# Nanobody variants against UPF0237 protein DDW16_04025

The target is UPF0237 protein DDW16_04025 from Bacillota.

Target sequence: MNVKAIVSVIGKDNVGIIAKVSAYLSEIGGNIEDISQTLMQGYFVMIALVDFNKAEVHFAEIEKHFEEMGKKLGLSIRLQREEIFNAMHRI

Starting nanobody, numbered sequentially along the chain: QVQLVESGGGLVQPRGSLRLSCAASGFTSSILLMSWYRQAPGKEREMVSTINIKSGETNYSDSVKGRFTISRDNAKNTVYLHMNSLKPEDTAVYYCNAITKGSVPWGQGTQVTVSS

Here is the predicted structure of the unmutated complex.
């Protein structure tokens, strides 16, 4: 099963947020493989491709943690599994 | 494991120019993205510019677009911020930041003061 996902962060407060997101990913064994970051009139957007193959937590727990982090910080933090592309070739 | 050191700050007149440097050391092959942030007195730290280390893709805040240029010298593991047409509102401590595979290190900052 594919354990890679895209982590996206959208919001106005970007300094403490990036550090918190990256710290959590490192703590659970997520490996950032690539990253893009852009600025839109006081909003920042970060998109990271993360490999969770060695992560010690289930994907649902990761989703819940990012949802709670986003609520506390007033941000949109989302996680989307890469396996969608694999499902296109199943039959 | 990645350390960042800024240099090049100072006092400059309006419409002047400065070049900031951010030298990276340690496990520099883990660096994915380097950025400049700034913090004026009494304000929140804000992003100024970013550069993706692999692709060279750059981004700028609207307040500095057309005046500041970020560039890199991968052989020296150094990122530069060329600041032109400086204004009093550019006065701040400028911080270098990196996103690595394992950490998000910050430099200690360098002061830029623009006054007439």
């Amino acid at each position: 099963m594919n354990v890679k996902a895209i982590v996206s962060v959208i919001g106005k407060d970007n300094v403490g947020i990036i550090a918190k997101v990256s710290a959590y990913l490192s703590e659970i064994g997520g490996n950032i493989e690539d990253i893009s970051q852009t600025l839109m009139q006081g909003y920042f957007v970060m998109i990271a491709l993360v490999d969770f193959n060695k992560a010690e937590v289930h994907f649902a727990e990761i989703e819940k943690h990012f949802e709670e982090m986003g609520k506390k910080l007033g941000l949109s933090i989302r996680l989307q599994r890469e396996e969608i592309f694999n499902a296109m070739h199943r039959i | 494991q990645v350390q960042l050191v800024e240099s090049g700050g100072g006092l400059v007149q309006p419409r002047g120019s400065l070049r900031l440097s951010c030298a990276a050391s340690g496990f520099t092959s883990s660096i994915l993205l380097m950025s400049w942030y700034r913090q004026a007195p009494g304000k929140e730290r804000e992003m100024v510019s970013t550069i993706n280390i692999k692709s060279g893709e750059t981004n700028y805040s609207d307040s500095v677009k057309g005046r500041f240029t970020i560039s890199r010298d991968n052989a020296k593991n150094t990122v530069y911020l060329h600041m032109n047409s400086l204004k009093p509102e550019d006065t701040a401590v400028y911080y270098c930041n990196a996103i690595t595979k394992g950490s998000v290190p910050w430099g200690q900052g360098t002061q830029v003061t623009v006054s007439s």

All structures and binding outcomes here are computed predictions rather than measurements.

## 1. Ile99Val

Q: The nanobody's Ile99, in CDR3, packs against target Ile18 and Ile35. Is Ile99Val a predicted improvement?

A: No, it's on par, so the starting design remains the incumbent. Valine rests against target Ser22 instead, apparently an even trade.

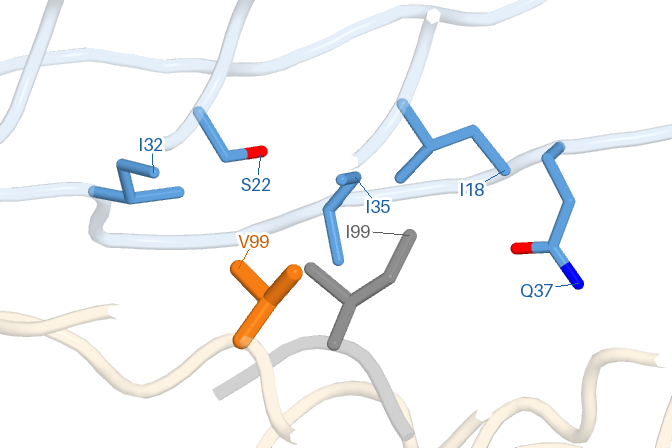
Ile99Val near target Ile18, Ser22 and Ile35, with the old side chain gray, the new one orange and target residues blue. Dashes in these pictures mark polar contacts in a single prediction; the text follows the consensus of the predictions, so the two can differ.

## 2. Ser35Gly

Q: CDR1's Ser35 only grazes target Gln37. Could you say whether Ser35Gly is predicted to be favourable?

A: No, unfavourable, with no reliable pose. So faint a contact explains little; glycine may loosen the nanobody's own structure.

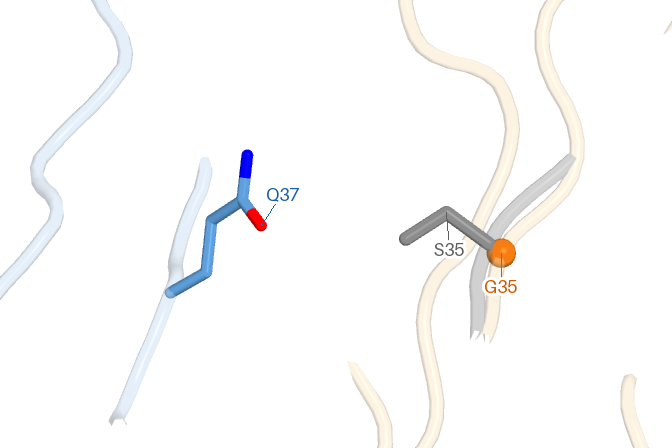
Ser35Gly, overlaid on the earlier pose, beside target Gln37.

## 3. Ile99Val + Gly102Thr

Q: In CDR3, Ile99 touches target Ile18 and Ile35, while Gly102's backbone hydrogen-bonds to target Ser26. Is my colleague right that Ile99Val + Gly102Thr binds more poorly in the model?

A: No, it is predicted to bind more strongly and becomes the incumbent. Val99 meets target Ser22 and Thr102 keeps the backbone bond, though nanobody Leu33 leaves target Gln37. Since Ile99Val alone was neutral, threonine probably helps, alone or with valine, perhaps by stiffening the loop.

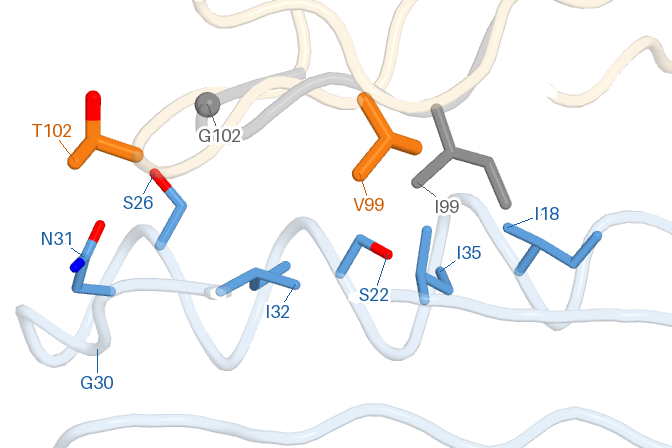
Ile99Val + Gly102Thr near target Ile18, Ser22, Ser26 and Ile35.

## 4. Leu33Phe + Ser103Thr

Q: CDR1's Leu33 lies against target Ile18, and CDR3's Ser103 brushes target Ser26. Is Leu33Phe + Ser103Thr a stronger or weaker predicted binder?

A: Much weaker, and the pose becomes uncertain. The aromatic ring may be too bulky here, but neither replacement is tested alone.

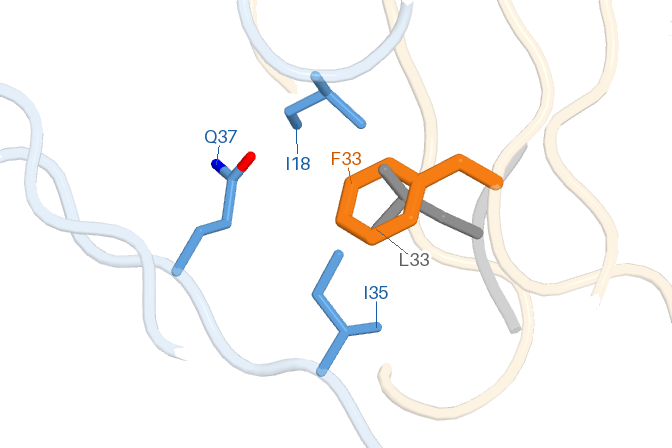
Leu33Phe near target Ile18, Ile35 and Gln37.

## 5. Leu33Ile

Q: The nanobody's Leu33 contacts target Ile18. Is Leu33Ile bad news for predicted binding?

A: No, good news: modelled binding rises, making this the incumbent. Isoleucine packs against target Ile35, so its earlier branching may suit the strand's hydrophobic surface without adding bulk.

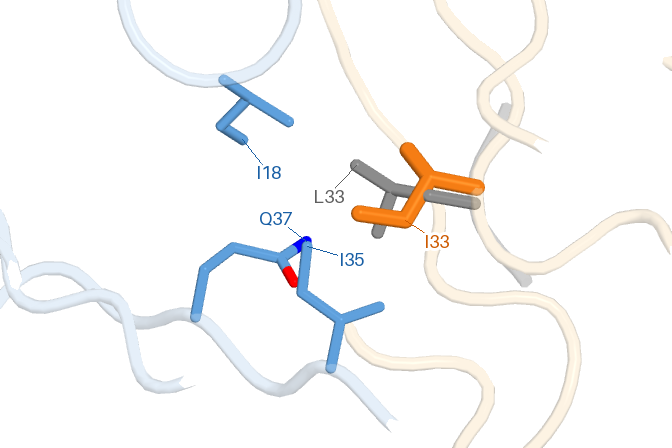
Leu33Ile near target Ile18, Ile35 and Gln37.

## 6. Lys101Leu + Thr102Val

Q: In CDR3, Lys101 packs against target Ile32 and bonds to it backbone to backbone, while Thr102's backbone bonds to target Ser26. Is Lys101Leu + Thr102Val a predicted improvement?

A: No, it's a large step backward, without a dependable pose. Both hydrogen bonds use the nanobody's backbone, so two hydrophobic replacements may instead disturb the loop's shape.

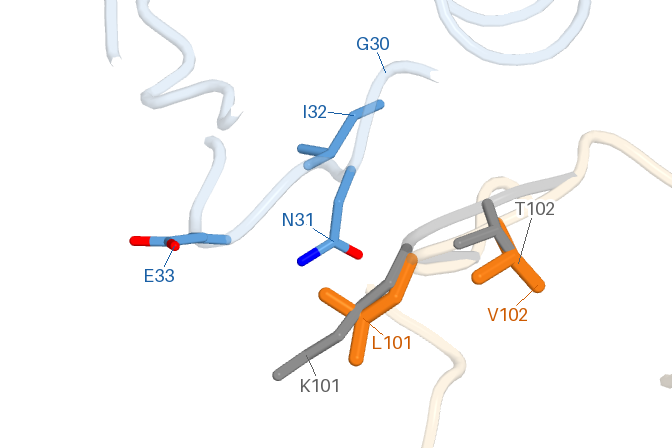
Lys101Leu + Thr102Val, overlaid on the earlier pose, near target Asn31, Ile32 and Glu33.

## 7. Asn52Leu + Lys101Ser

Q: CDR2's Asn52 hydrogen-bonds to the backbone of target Ile35, and nanobody Lys101 grips target Ile32. Does the model find Asn52Leu + Lys101Ser favourable?

A: No, very unfavourable. Leu52 touches target Ser36 but has no polar group to offer. Ser101 keeps the backbone bond yet loses the packing on target Ile32. Either loss could matter.

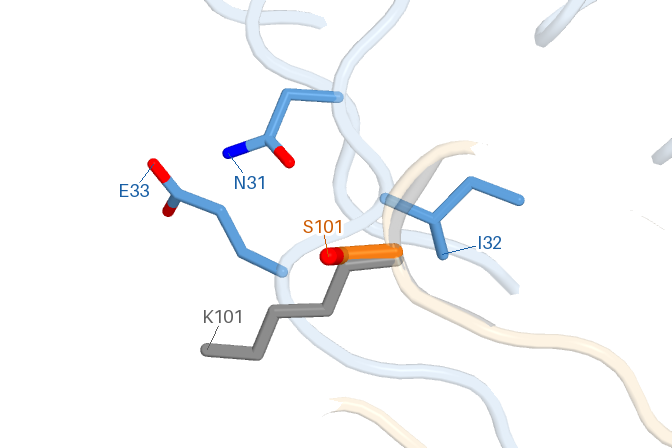
Lys101Ser beside target Asn31, Ile32 and Glu33.

## 8. Leu32Ile

Q: CDR1's Leu32 nestles against target Ile32 and Ile35. Is it true, as my colleague thinks, that Leu32Ile lowers predicted binding?

A: Yes, and by a lot. Isoleucine keeps target Ile32 but trades Ile35 for the charged Asp34. Nanobody Lys54 loses its salt bridge to target Asp34, and nanobody Glu57 its hydrogen bond to target Thr38. Leucine's shape seems to seat the nanobody along this strand.

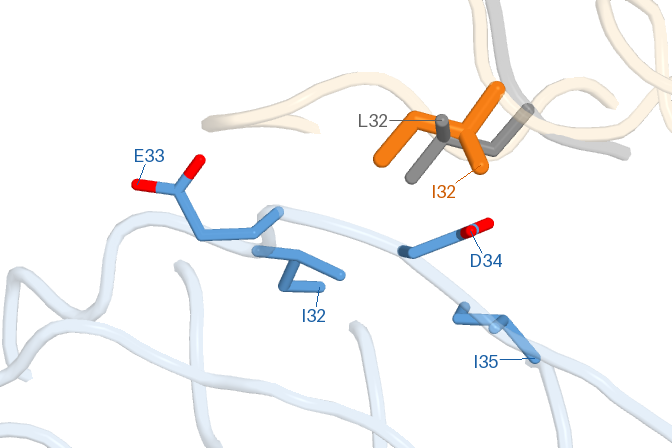
Leu32Ile beside target Ile32, Asp34 and Ile35.

## 9. Leu32Val

Q: With nanobody Leu32 spanning target Ile32 and Ile35, is Leu32Val predicted to be stronger or weaker?

A: Far weaker. Valine touches only target Asp34 and is probably too short to span the isoleucines. Nanobody Glu57 also loses its bond to target Thr38, and nanobody Lys101 its packing on target Ile32.

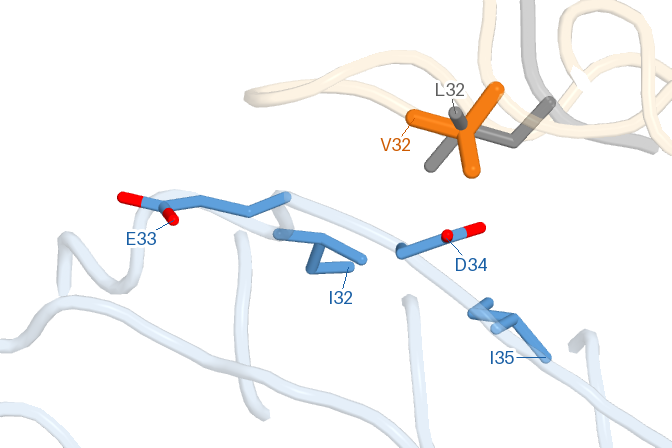
Leu32Val beside target Ile32, Asp34 and Ile35.

## 10. Leu32Asn + Glu57Tyr

Q: Nanobody Leu32 covers target Ile32 and Ile35, while CDR2's Glu57 touches and hydrogen-bonds to target Thr38. Is Leu32Asn + Glu57Tyr bad news in the model?

A: Yes, predicted binding suffers. Asn32 bonds to target Ile32's backbone, while Tyr57 packs against target Gln37 and Thr38 and bonds to Leu39's backbone. These gains may not repay the hydrophobic packing lost from nanobody Leu32 and Lys101.

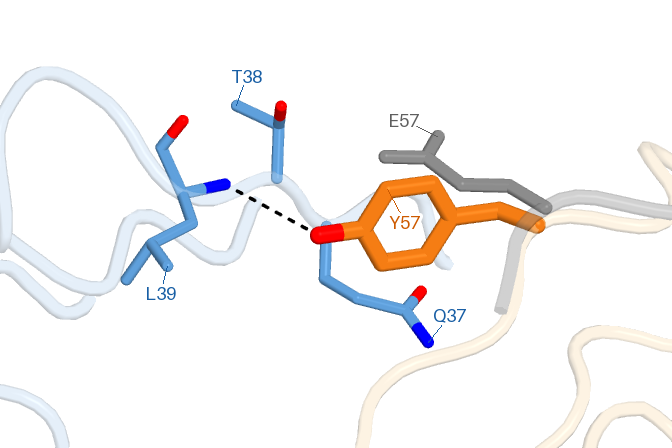
Glu57Tyr near target Gln37, Thr38 and Leu39.

## 11. Glu57Asp + Thr100Ser

Q: Nanobody Glu57 bonds to target Thr38, and CDR3's Thr100 skims target Ile32. Is Glu57Asp + Thr100Ser a predicted improvement?

A: No, it's on par, and the incumbent stays. Asp57 only brushes target Gln37, and Ser100 still skims target Ile32. The Thr38 bond therefore looks dispensable.

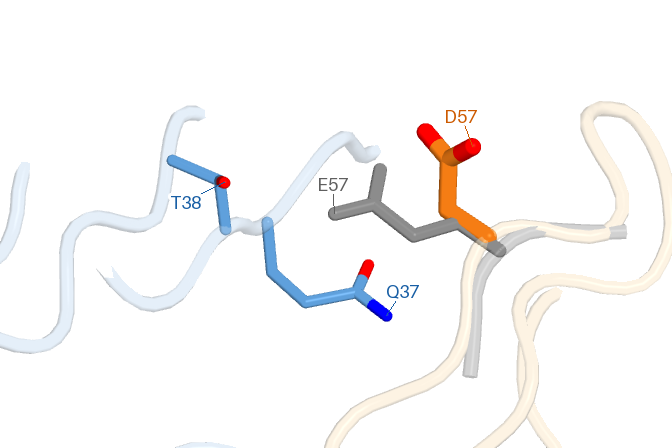
Glu57Asp near target Gln37 and Thr38.

## 12. Asn97Arg

Q: CDR3's Asn97 makes marginal contact with target Ala19. Could you say whether Asn97Arg is computed to be favourable?

A: No, strongly unfavourable, with no trustworthy pose. There is probably too little room for a long, charged side chain against the target helix.

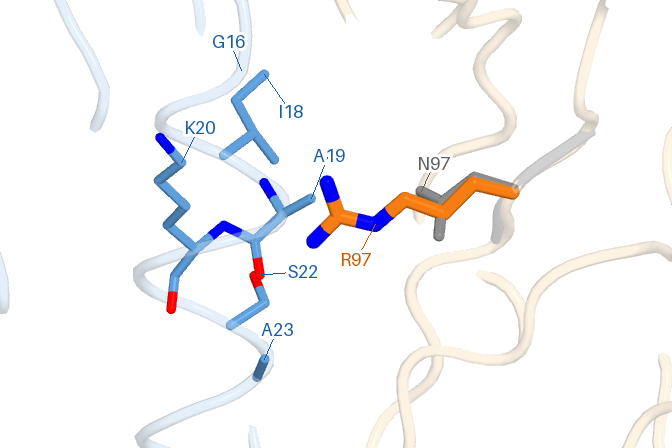
Asn97Arg, overlaid on the earlier pose, near target Ile18, Ala19 and Ser22.

## 13. Leu32Val + Val104Ser

Q: Nanobody Leu32 meets target Ile32 and Ile35, and CDR3's Val104 meets target Ser22 and Ala23. My colleague expects poorer modelled binding from Leu32Val + Val104Ser. Is that so?

A: Yes, much poorer, and no convincing pose emerges. Leu32Val is already very damaging alone, so serine's effect remains unknown.

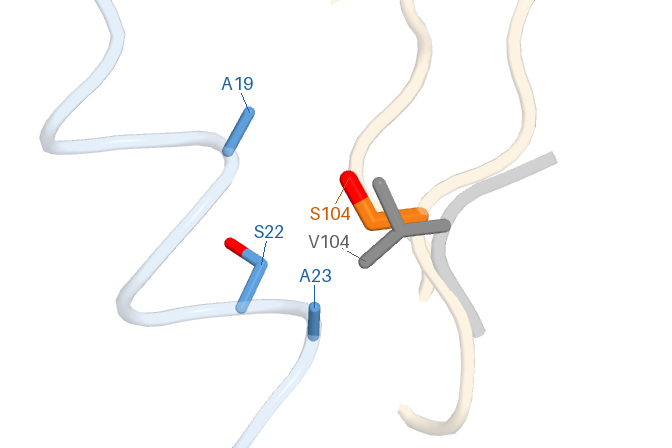
Val104Ser near target Ala19, Ser22 and Ala23.

## 14. Glu57Asn + Val104Pro

Q: Nanobody Glu57 bonds to target Thr38, and nanobody Val104 rests on target Ser22 and Ala23. Is Glu57Asn + Val104Pro a stronger or weaker predicted binder?

A: Weaker. Asn57 bonds to target Gln37's backbone, and Pro104 keeps both helix contacts while adding target Ser26. The contacts don't explain the decline, though proline might strain CDR3.

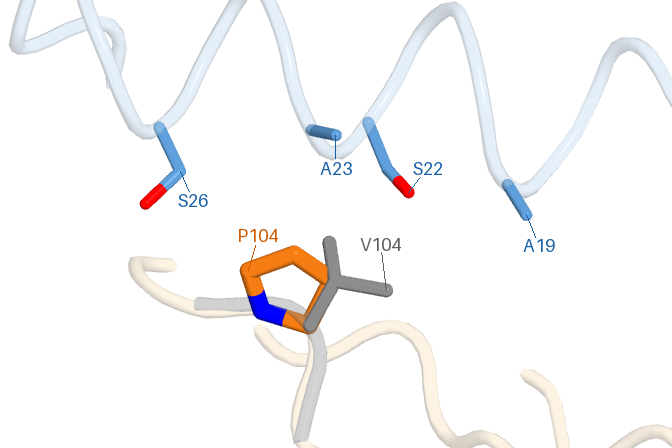
Val104Pro near target Ser22, Ala23 and Ser26.

## 15. Leu32Met + Val99Ala

Q: Nanobody Leu32 touches target Ile32 and Ile35, and nanobody Val99 touches target Ser22. Is Leu32Met + Val99Ala bad news for predicted binding?

A: Yes, it suffers badly, and the pose is unreliable. Flexible methionine may fit less snugly, or alanine may leave a gap.

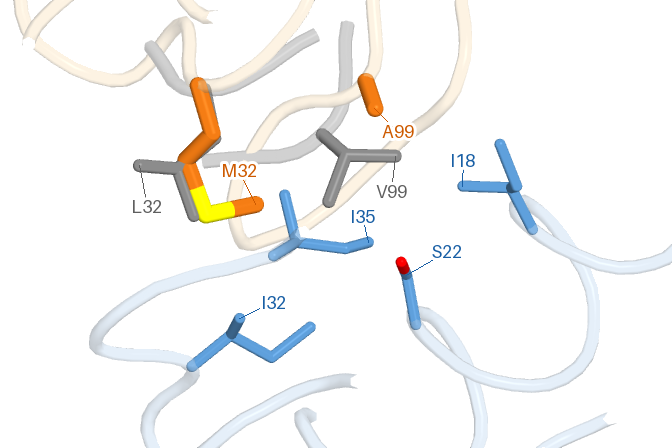
Leu32Met + Val99Ala near target Ile18, Ser22, Ile32 and Ile35.

## 16. Glu57Thr + Val99Trp

Q: Nanobody Glu57 bonds to target Thr38, and nanobody Val99 sits against target Ser22. Is Glu57Thr + Val99Trp a predicted improvement?

A: No, it's a major step backward. Thr57 makes no lasting contact, while Trp99 reaches target Ile18, Ile32, Ile35 and Met46. The pose shifts, creating other contacts but costing nanobody Lys54 its salt bridge and Lys101 its packing. Tryptophan's bulk plausibly displaces the nanobody, although it is not tested alone.

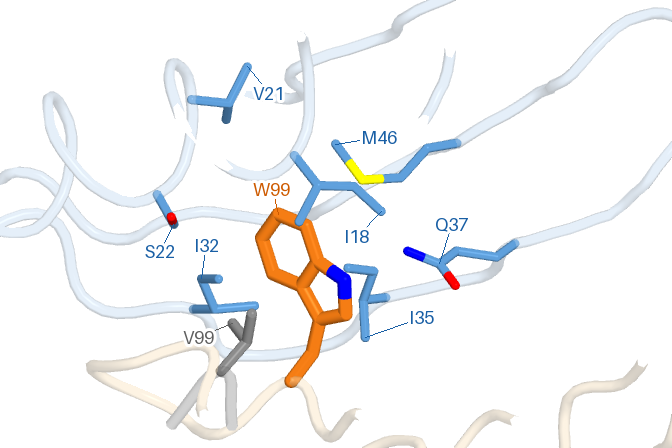
Val99Trp near target Ile18, Ile32, Ile35 and Met46.

## 17. Thr50Val

Q: CDR2's Thr50 lightly touches target Ile18 and Gln37. Could you say whether Thr50Val is predicted to be favourable?

A: Yes, favourable, and it becomes the incumbent. Valine's contacts are just as light, but nanobody Asn59 gains a hydrogen bond to target Gln37. Swapping a hydroxyl for a methyl may suit the neighbourhood of target Ile18.

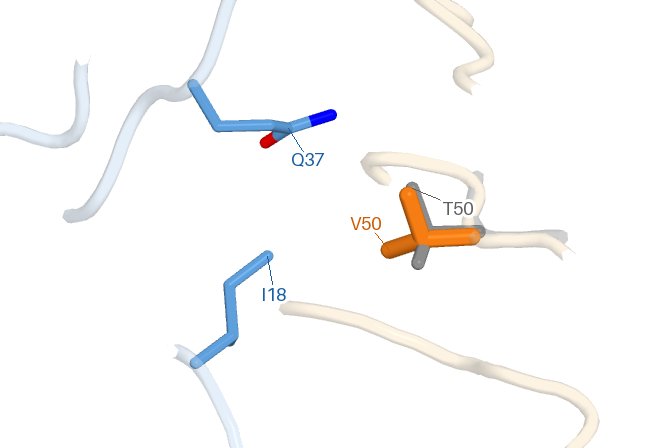
Thr50Val near target Ile18 and Gln37.

## 18. Asn52Thr

Q: Nanobody Asn52 now hydrogen-bonds to target Gln37 and the backbone of target Ile35. Is my colleague right that Asn52Thr weakens predicted binding?

A: No, modelled binding is comparable, and the incumbent stays. Threonine keeps only the Gln37 bond, suggesting that a small polar side chain suffices.

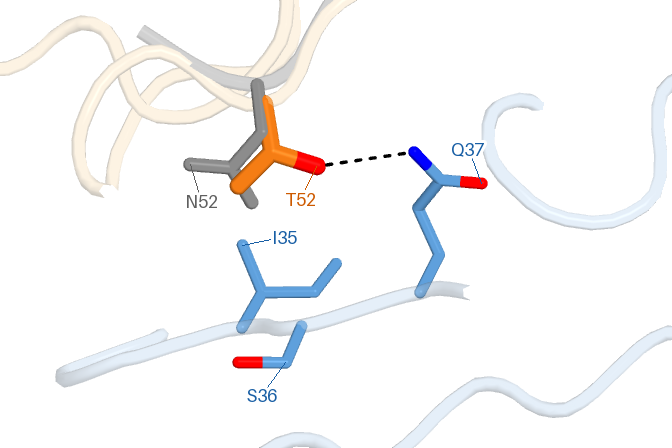
Asn52Thr near target Ile35, Ser36 and Gln37.

## The final design and what the target wants

The best design carries Leu33Ile + Thr50Val + Ile99Val + Gly102Thr. It is predicted to bind far better than the starting nanobody, with moderate confidence in the interface.

Final sequence: QVQLVESGGGLVQPRGSLRLSCAASGFTSSILIMSWYRQAPGKEREMVSVINIKSGETNYSDSVKGRFTISRDNAKNTVYLHMNSLKPEDTAVYYCNAVTKTSVPWGQGTQVTVSS

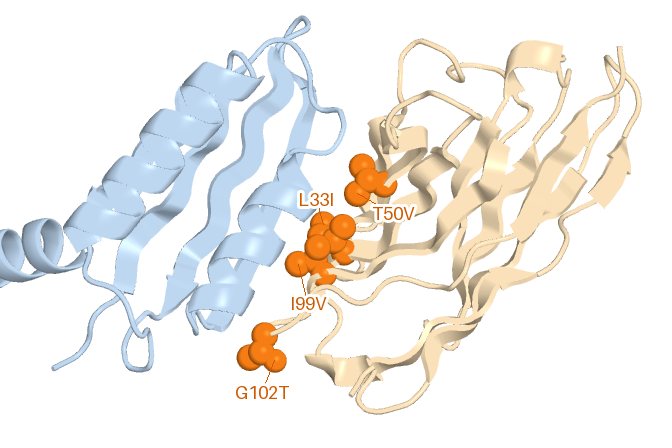
The final complex, with the target pale blue, the nanobody pale orange and the replaced side chains as orange spheres.

The predictions favor closely fitted aliphatic side chains against target Ile32 and Ile35: leucine at nanobody position 32, where every variant tried loses ground, and isoleucine at 33. Valine suits position 50, near target Ile18. Against the helix at target Ser22, Ala23 and Ser26, the best CDR3 has valines at 99 and 104, with Thr102 making a backbone bond.

Polar contacts line the target strand. In the best model, nanobody Lys101 bonds to target Ile32 through its backbone, nanobody Lys54 pairs with target Asp34, and nanobody Asn52 and Asn59 bond to target Gln37. Threonine also serves at 52, and Glu57's bond appears optional.

The predictions argue against glycine at nanobody position 35, arginine at 97, and isoleucine or valine at 32. Less certainly, since they come only from paired replacements, they discourage aromatics at 33 and 99, proline at 104 and the loss of Lys101. Fit appears to matter more than extra contacts.